# Designing a nanobody against a DUF1653 domain

The target is a DUF1653 domain-containing protein from Xanthomonadaceae.

Target sequence: MDHLPPLPSLALGQYRHFKGGRYEVLGVVRSSETLEPLVLYRPLDSDIGMWVRPYAMFVEQVEVKGIERPRFEFVE

Starting nanobody, numbered sequentially along the chain: QVQLQESGGGLVQAGGSLRLSCAASGTISSIPASGWYRQAPGKEREFVATIYRGGLTYYADSVKGRFTISRDNAKNTVYLQMNSLKPEDTAVYYCAVFKAGESLTSYWGQGTQVTVSS

All structures and binding effects here are computed rather than measured, and would need experiments to confirm them.

## The target's N-terminal stretch and the region around Leu35

In the nanobody's CDR3, Phe98 lies against target Met1, His3, Leu4 and Pro5. What happens to binding if we change Phe98 to Leu?

Binding is predicted to weaken, so the starting design remains the template, the best design so far on which each variant is built. No reliable binding arrangement emerges. Leucine is still hydrophobic, but probably cannot cover this stretch as the broad ring does.

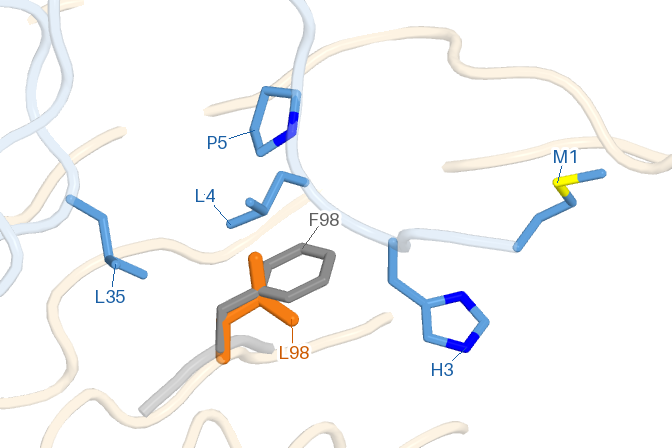
Phe98 to Leu near target Met1, His3, Leu4, Pro5 and Leu35, with the old side chain gray, the new one orange and the target blue. Dashes in these pictures mark polar contacts in a single prediction; the description keeps to bonds found in a majority of the models.

Pro32 in CDR1 touches target Thr34 and Leu35, while Tyr52 in CDR2 covers target Leu35, Glu36 and Pro37. Does combining Pro32 to Tyr with Tyr52 to Ser weaken or strengthen the grip?

It weakens it greatly in the prediction, and the complex cannot be placed with confidence. Serine would leave much of the strand beneath Tyr52 uncovered, although either replacement could be responsible.

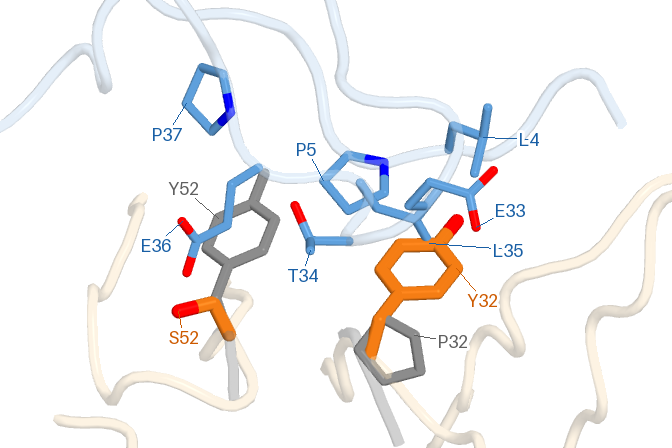
Pro32 to Tyr and Tyr52 to Ser, laid onto the template's pose near target Thr34 to Pro37.

Tyr58 in CDR2 rests on target Pro6 and Pro8. Is the Tyr58 to Arg variant worse at binding than the template?

No, it is predicted to be about equivalent, and the template stays. Arginine still reaches Pro8 and forms a hydrogen bond to the Pro6 backbone, while binder Leu56 loses target Pro37 and binder Ala100 loses target Glu33. The new bond may offset the lost packing.

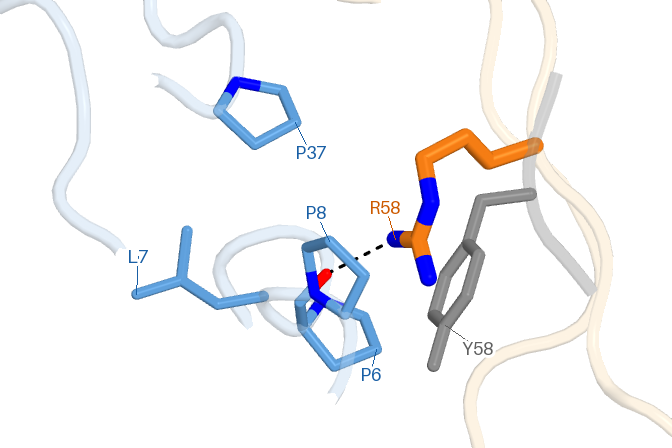
Tyr58 to Arg beside target Pro6, Leu7 and Pro8.

Binder Pro32 sits on target Thr34 and Leu35, and Gly101 in CDR3 shares a backbone hydrogen bond with target Ser32. Would Pro32 to His with Gly101 to Ser be a step backward?

No, the predicted result is more like standing still, and neither is kept. His32 retains proline's partners, but Ser101 makes no lasting contact. Binder Ala33 and Ser106 also lose their contacts, while the backbone of binder Gly54 bonds to target Glu36. These changes may roughly cancel.

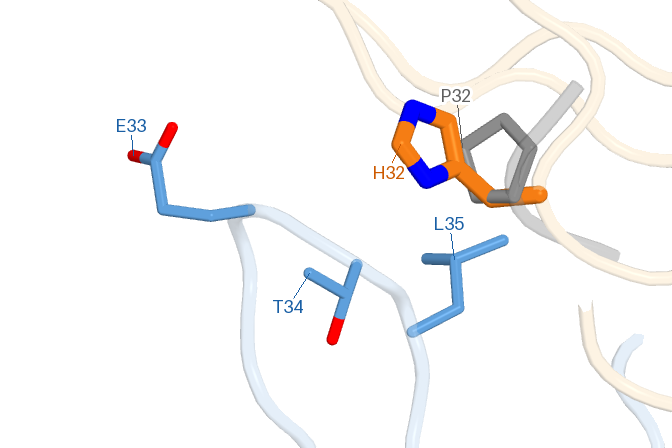
Pro32 to His beside target Glu33, Thr34 and Leu35.

Ala33 in CDR1 touches target Leu35, and Ser106 in CDR3 touches target Met1. Should we prioritize a variant with Ala33 to Ser and Ser106 to Tyr?

No, predicted binding falls, and the model finds no convincing fit. A hydroxyl may suit Leu35 poorly, or tyrosine may crowd Met1, but the effects cannot be separated.

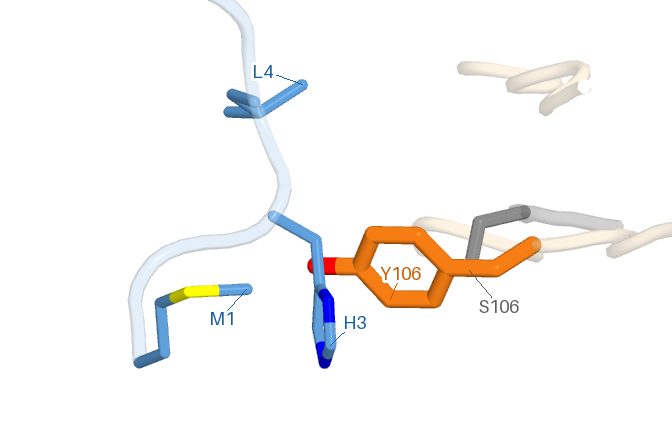
Ser106 to Tyr near target Met1, His3 and Leu4.

Within CDR3, Gly101 bonds to the target's Ser32 backbone and Ser106 meets its Met1. Does Gly101 to Lys with Ser106 to Leu gain or lose affinity?

It loses predicted affinity, and the arrangement becomes uncertain. Glycine permits backbone shapes that other residues resist, so lysine might disturb the loop. However, the earlier variant with Ser101 held level, and Leu106 could equally be the cause.

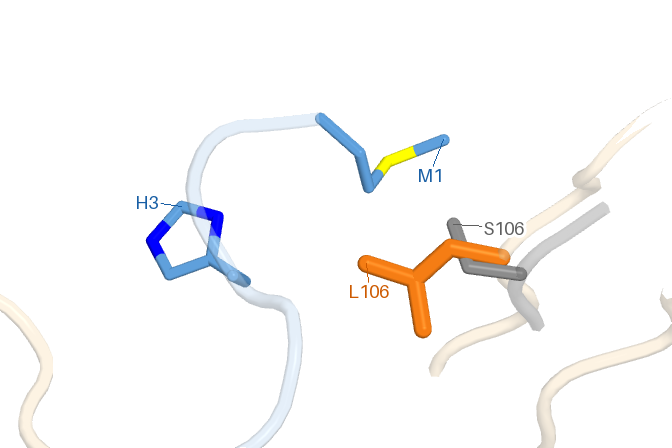
Ser106 to Leu near target Met1 and His3.

Binder Tyr52 spans target Leu35 to Pro37, and binder Gly101 pairs with target Ser32. What happens if we go with Tyr52 to Glu and Gly101 to Lys?

Predicted binding gets much weaker, with no dependable model of the complex. Glutamate would put a negative charge beside target Glu36 and remove the ring from Leu35 and Pro37. That is a plausible cause, though Lys101 may contribute.

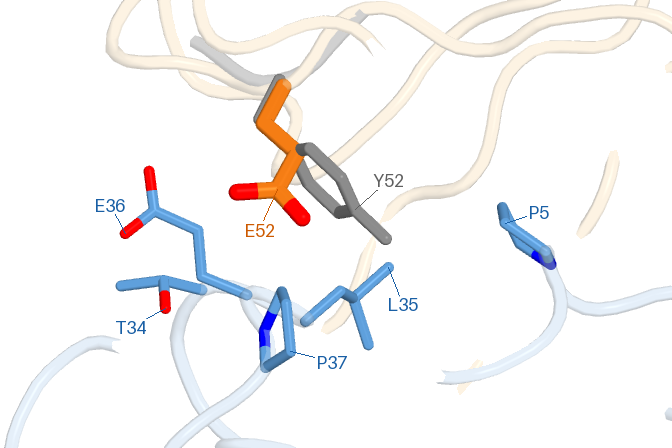
Tyr52 to Glu, laid onto the template's pose near target Leu35, Glu36 and Pro37.

## CDR2 and the target's prolines

Leu56 in CDR2 touches target Pro37. Does Leu56 to Phe weaken or strengthen the nanobody's hold?

It strengthens the predicted hold, and this variant becomes the template. Phe56 keeps Pro37 and also reaches Tyr55 and Ala56 in a target helix, although binder Ser106 slips off target Met1. The larger ring probably helps by bridging strand and helix, burying more nonpolar surface.

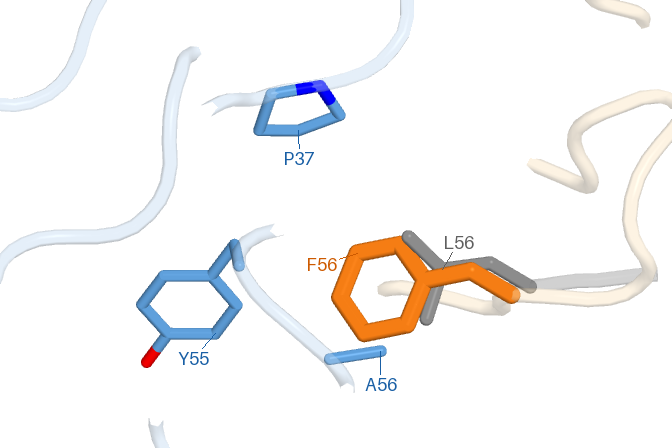
Leu56 to Phe beside target Pro37, Tyr55 and Ala56.

In this template, Ile31 in CDR1 has no steady partner on the target, and binder Tyr58 touches target Pro8. Is a variant with Ile31 to Ala and Tyr58 to Gln worse at binding?

Yes, it is predicted to be worse. Ala31 makes no contact either, and binder Phe98 picks up target Leu35. Gln58 bonds to the target's Pro6 backbone as arginine did, but loses Pro8. The bond alone may not make up for that packing, though Ala31 could also alter its loop.

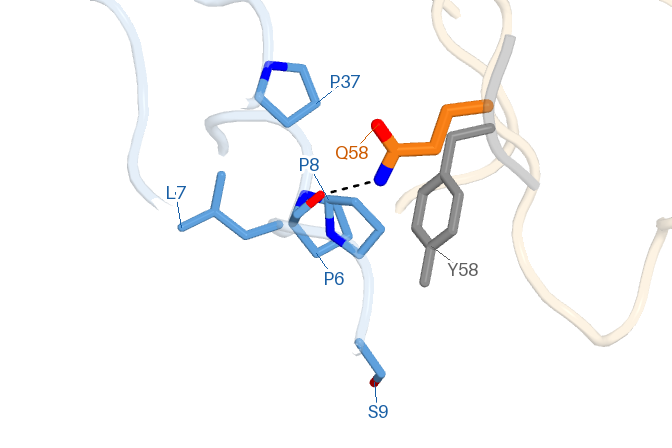
Tyr58 to Gln near target Pro6, Leu7 and Pro8.

Binder Phe56 bridges target Pro37, Tyr55 and Ala56, while binder Tyr58 meets target Pro8. Would Phe56 to Leu with Tyr58 to Asp be a step backward?

Yes, a large one in the prediction, and no trustworthy arrangement is found. Returning to leucine undoes the earlier gain, and a short, charged aspartate probably adds to the loss because it offers little to the nonpolar proline rings.

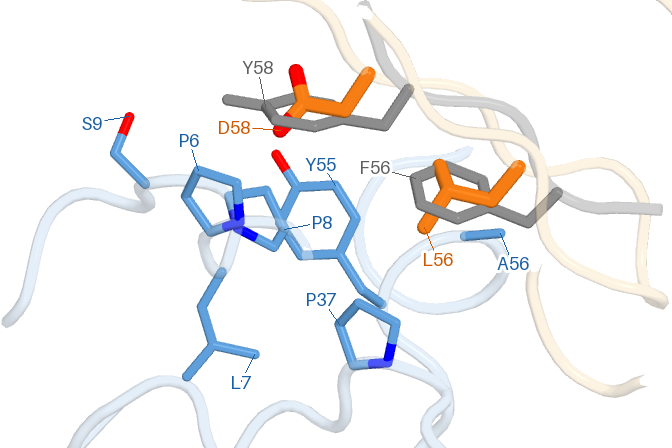
Phe56 to Leu and Tyr58 to Asp near target Pro6, Pro8, Pro37, Tyr55 and Ala56.

In CDR2, Thr50 sits against target Pro5, and Gly54 has no consistent contact. Should we prioritize Thr50 to Val with Gly54 to Ser?

Yes, predicted binding rises, and both enter the template. Val50 stays on Pro5, Ser54 hydrogen-bonds to target Glu36, and binder Tyr58 regains target Pro6. Valine has a methyl in place of threonine's hydroxyl, which should suit proline, while serine gives the glutamate a polar partner. Either or both could explain the gain.

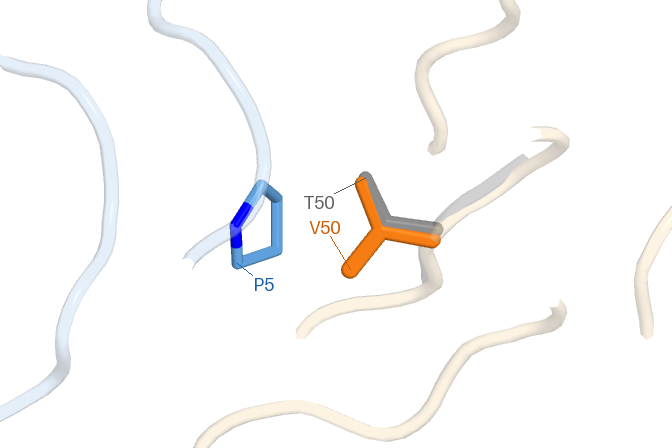
Thr50 to Val against target Pro5.

Binder Pro32 contacts target Thr34 and Leu35, and binder Tyr58 contacts target Pro6 and Pro8. Does Pro32 to Lys with Tyr58 to Phe gain or lose affinity?

It gains predicted affinity and becomes the template. Lys32 keeps the same partners, while Phe58 adds target Leu7 to the prolines; binder Ala100 loses target Glu33. Without its hydroxyl, the ring may settle better on this nonpolar loop, but lysine's share is unknown.

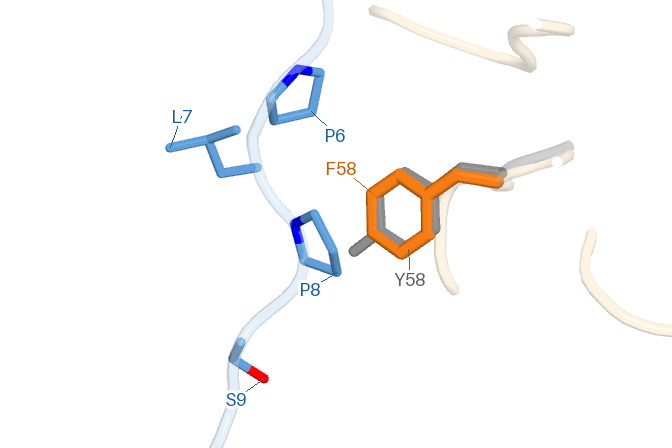
Tyr58 to Phe along target Pro6, Leu7, Pro8 and Ser9.

Binder Phe58 now lies along target Pro6, Leu7 and Pro8. What happens if we change Phe58 to Val?

Predicted binding gets weaker. Val58 only grazes Pro6, and Arg45 in the nanobody's framework loses target His3. Since valine is nonpolar too, and the long arginine could stand in for tyrosine, reach appears to matter here.

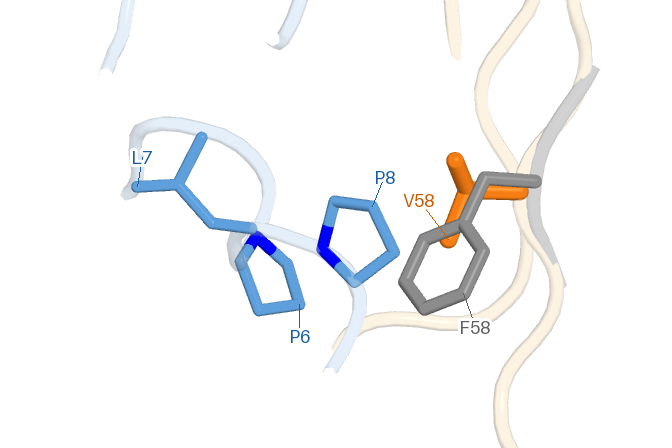
Phe58 to Val beside target Pro6, Leu7 and Pro8.

## The target's Leu35 strand and neighboring loops

Binder Tyr52 covers target Leu35, Glu36 and Pro37, and binder Ser106 is back against target Met1. Does Tyr52 to Ile with Ser106 to Leu weaken or strengthen the grip?

It sharply weakens the predicted grip. Ile52 keeps Leu35 and Glu36 but misses Pro37, and Leu106 merely brushes target Met1, Asp2 and His3. Binder Phe56 shifts from target Ala56 toward Pro8, binder Phe98 takes over from Ala100 on Leu35, and binder Arg45 leaves His3. The ring at 52 may help seat the whole interface, though the leucine could share the blame.

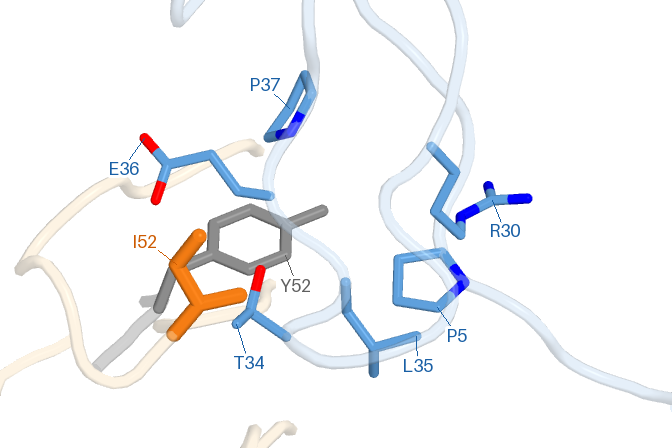
Tyr52 to Ile near target Leu35, Glu36 and Pro37.

Binder Phe58 rests on target Pro6 to Pro8, and binder Phe98 on target His3 to Pro5. Is the variant with Phe58 to Ile and Phe98 to Thr worse than the template?

Yes, it is predicted to be far worse. Ile58 retains only Pro8, and Thr98 touches target Leu35 instead of its former partners. Binder Arg45 and Gly101 lose their contacts too. Shrinking both rings probably leaves the N-terminal stretch poorly held, consistent with the earlier single replacements by valine and leucine.

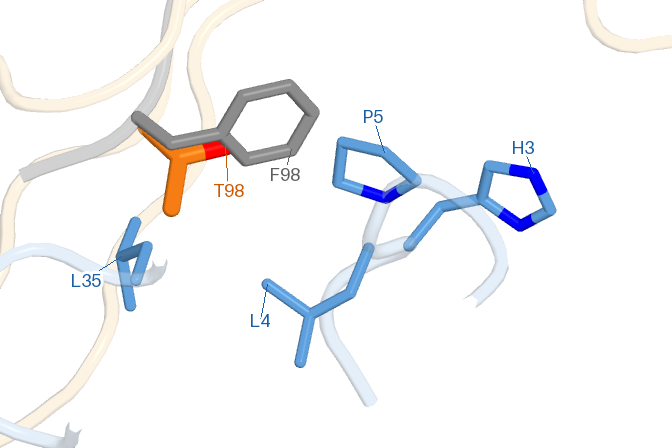
Phe98 to Thr near target His3, Leu4, Pro5 and Leu35.

Binder Ser54 bonds to target Glu36, and binder Phe58 covers target Pro6 to Pro8. Would Ser54 to Gly with Phe58 to Val be a step backward?

Yes, predicted binding worsens. Gly54 loses the bond, Val58 only skims Pro6 and Pro8, and binder Arg45 and Gly101 again let go. Valine alone caused a similar setback, so the value of Ser54 remains unsettled.

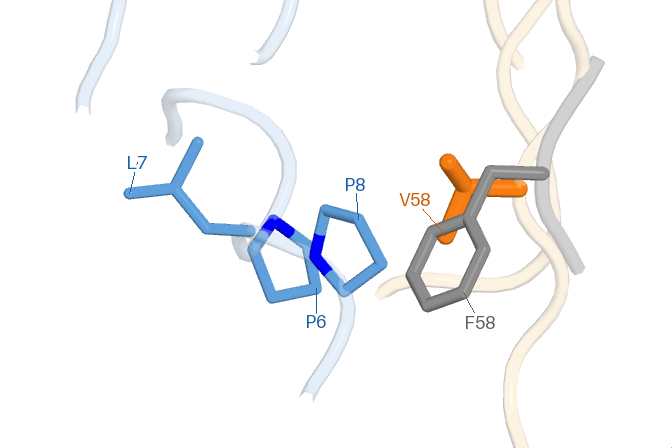
Phe58 to Val near target Pro6, Leu7 and Pro8.

Binder Lys32 touches target Thr34 and Leu35, and binder Tyr52 spans target Leu35 to Pro37. Should we prioritize Lys32 to Tyr with Tyr52 to Arg?

No, predicted binding falls steeply, and the placement of the nanobody is unclear. Arginine might seem to complement Glu36, but may fit less well over Leu35 and Pro37. Tyr32 could also be at fault.

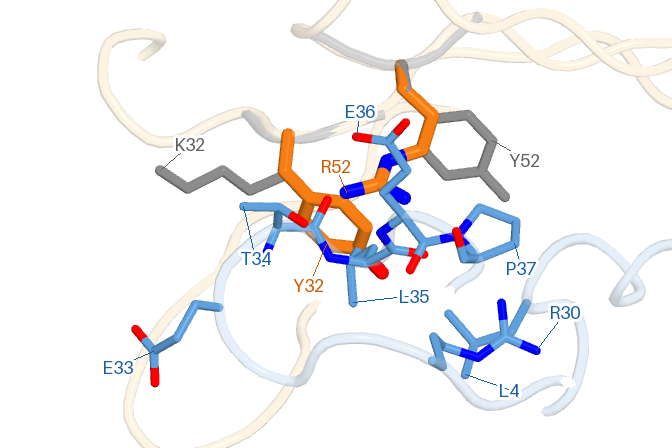
Tyr52 to Arg and Lys32 to Tyr, laid onto the template's pose near target Arg30 and Glu33 to Pro37.

## What this target wants from a binder

The best design carries Pro32 to Lys, Thr50 to Val, Gly54 to Ser, Leu56 to Phe and Tyr58 to Phe. It is predicted to bind far better than the start, with moderate confidence in the modelled interface.

Final sequence: QVQLQESGGGLVQAGGSLRLSCAASGTISSIKASGWYRQAPGKEREFVAVIYRSGFTFYADSVKGRFTISRDNAKNTVYLQMNSLKPEDTAVYYCAVFKAGESLTSYWGQGTQVTVSS

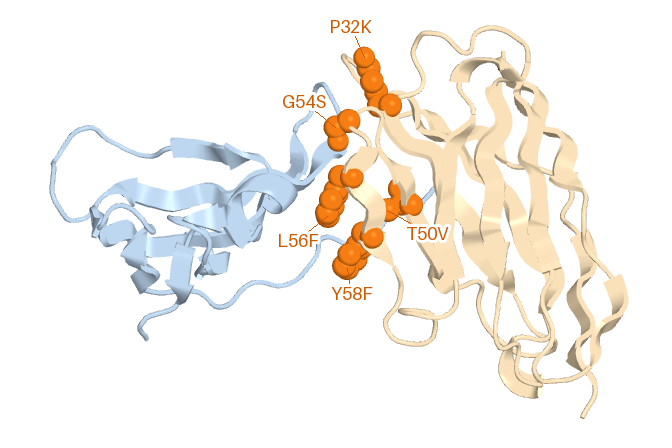
The final complex, with the target pale blue, the nanobody pale orange and side chains that differ from the start as orange spheres.

The predictions favor broad aromatic side chains over the target's proline-rich, nonpolar surface. Single replacements support binder Phe98 on target His3 to Pro5, binder Phe58 on target Pro6 to Pro8, and binder Phe56 between target Pro37 and the helix. They also favor keeping binder Tyr52 on target Leu35 to Pro37: every variant replacing it fared far worse, though each carried a second change.

Nonpolar Val50 on target Pro5, hydrogen-bonding Ser54 at target Glu36 and Lys32 on target Thr34 and Leu35 are favored only as members of pairs. The framework's Tyr37, Arg45 and Trp108 around target His3, and Phe47 on target Pro5 and Pro6, also carry the interface but were never varied.

The predictions argue against shrinking the key rings, placing acidic residues at binder positions 52 or 58, or giving up proline packing for a lone hydrogen bond. More tentatively, they favor keeping the nanobody's Gly101 and Ser106 small.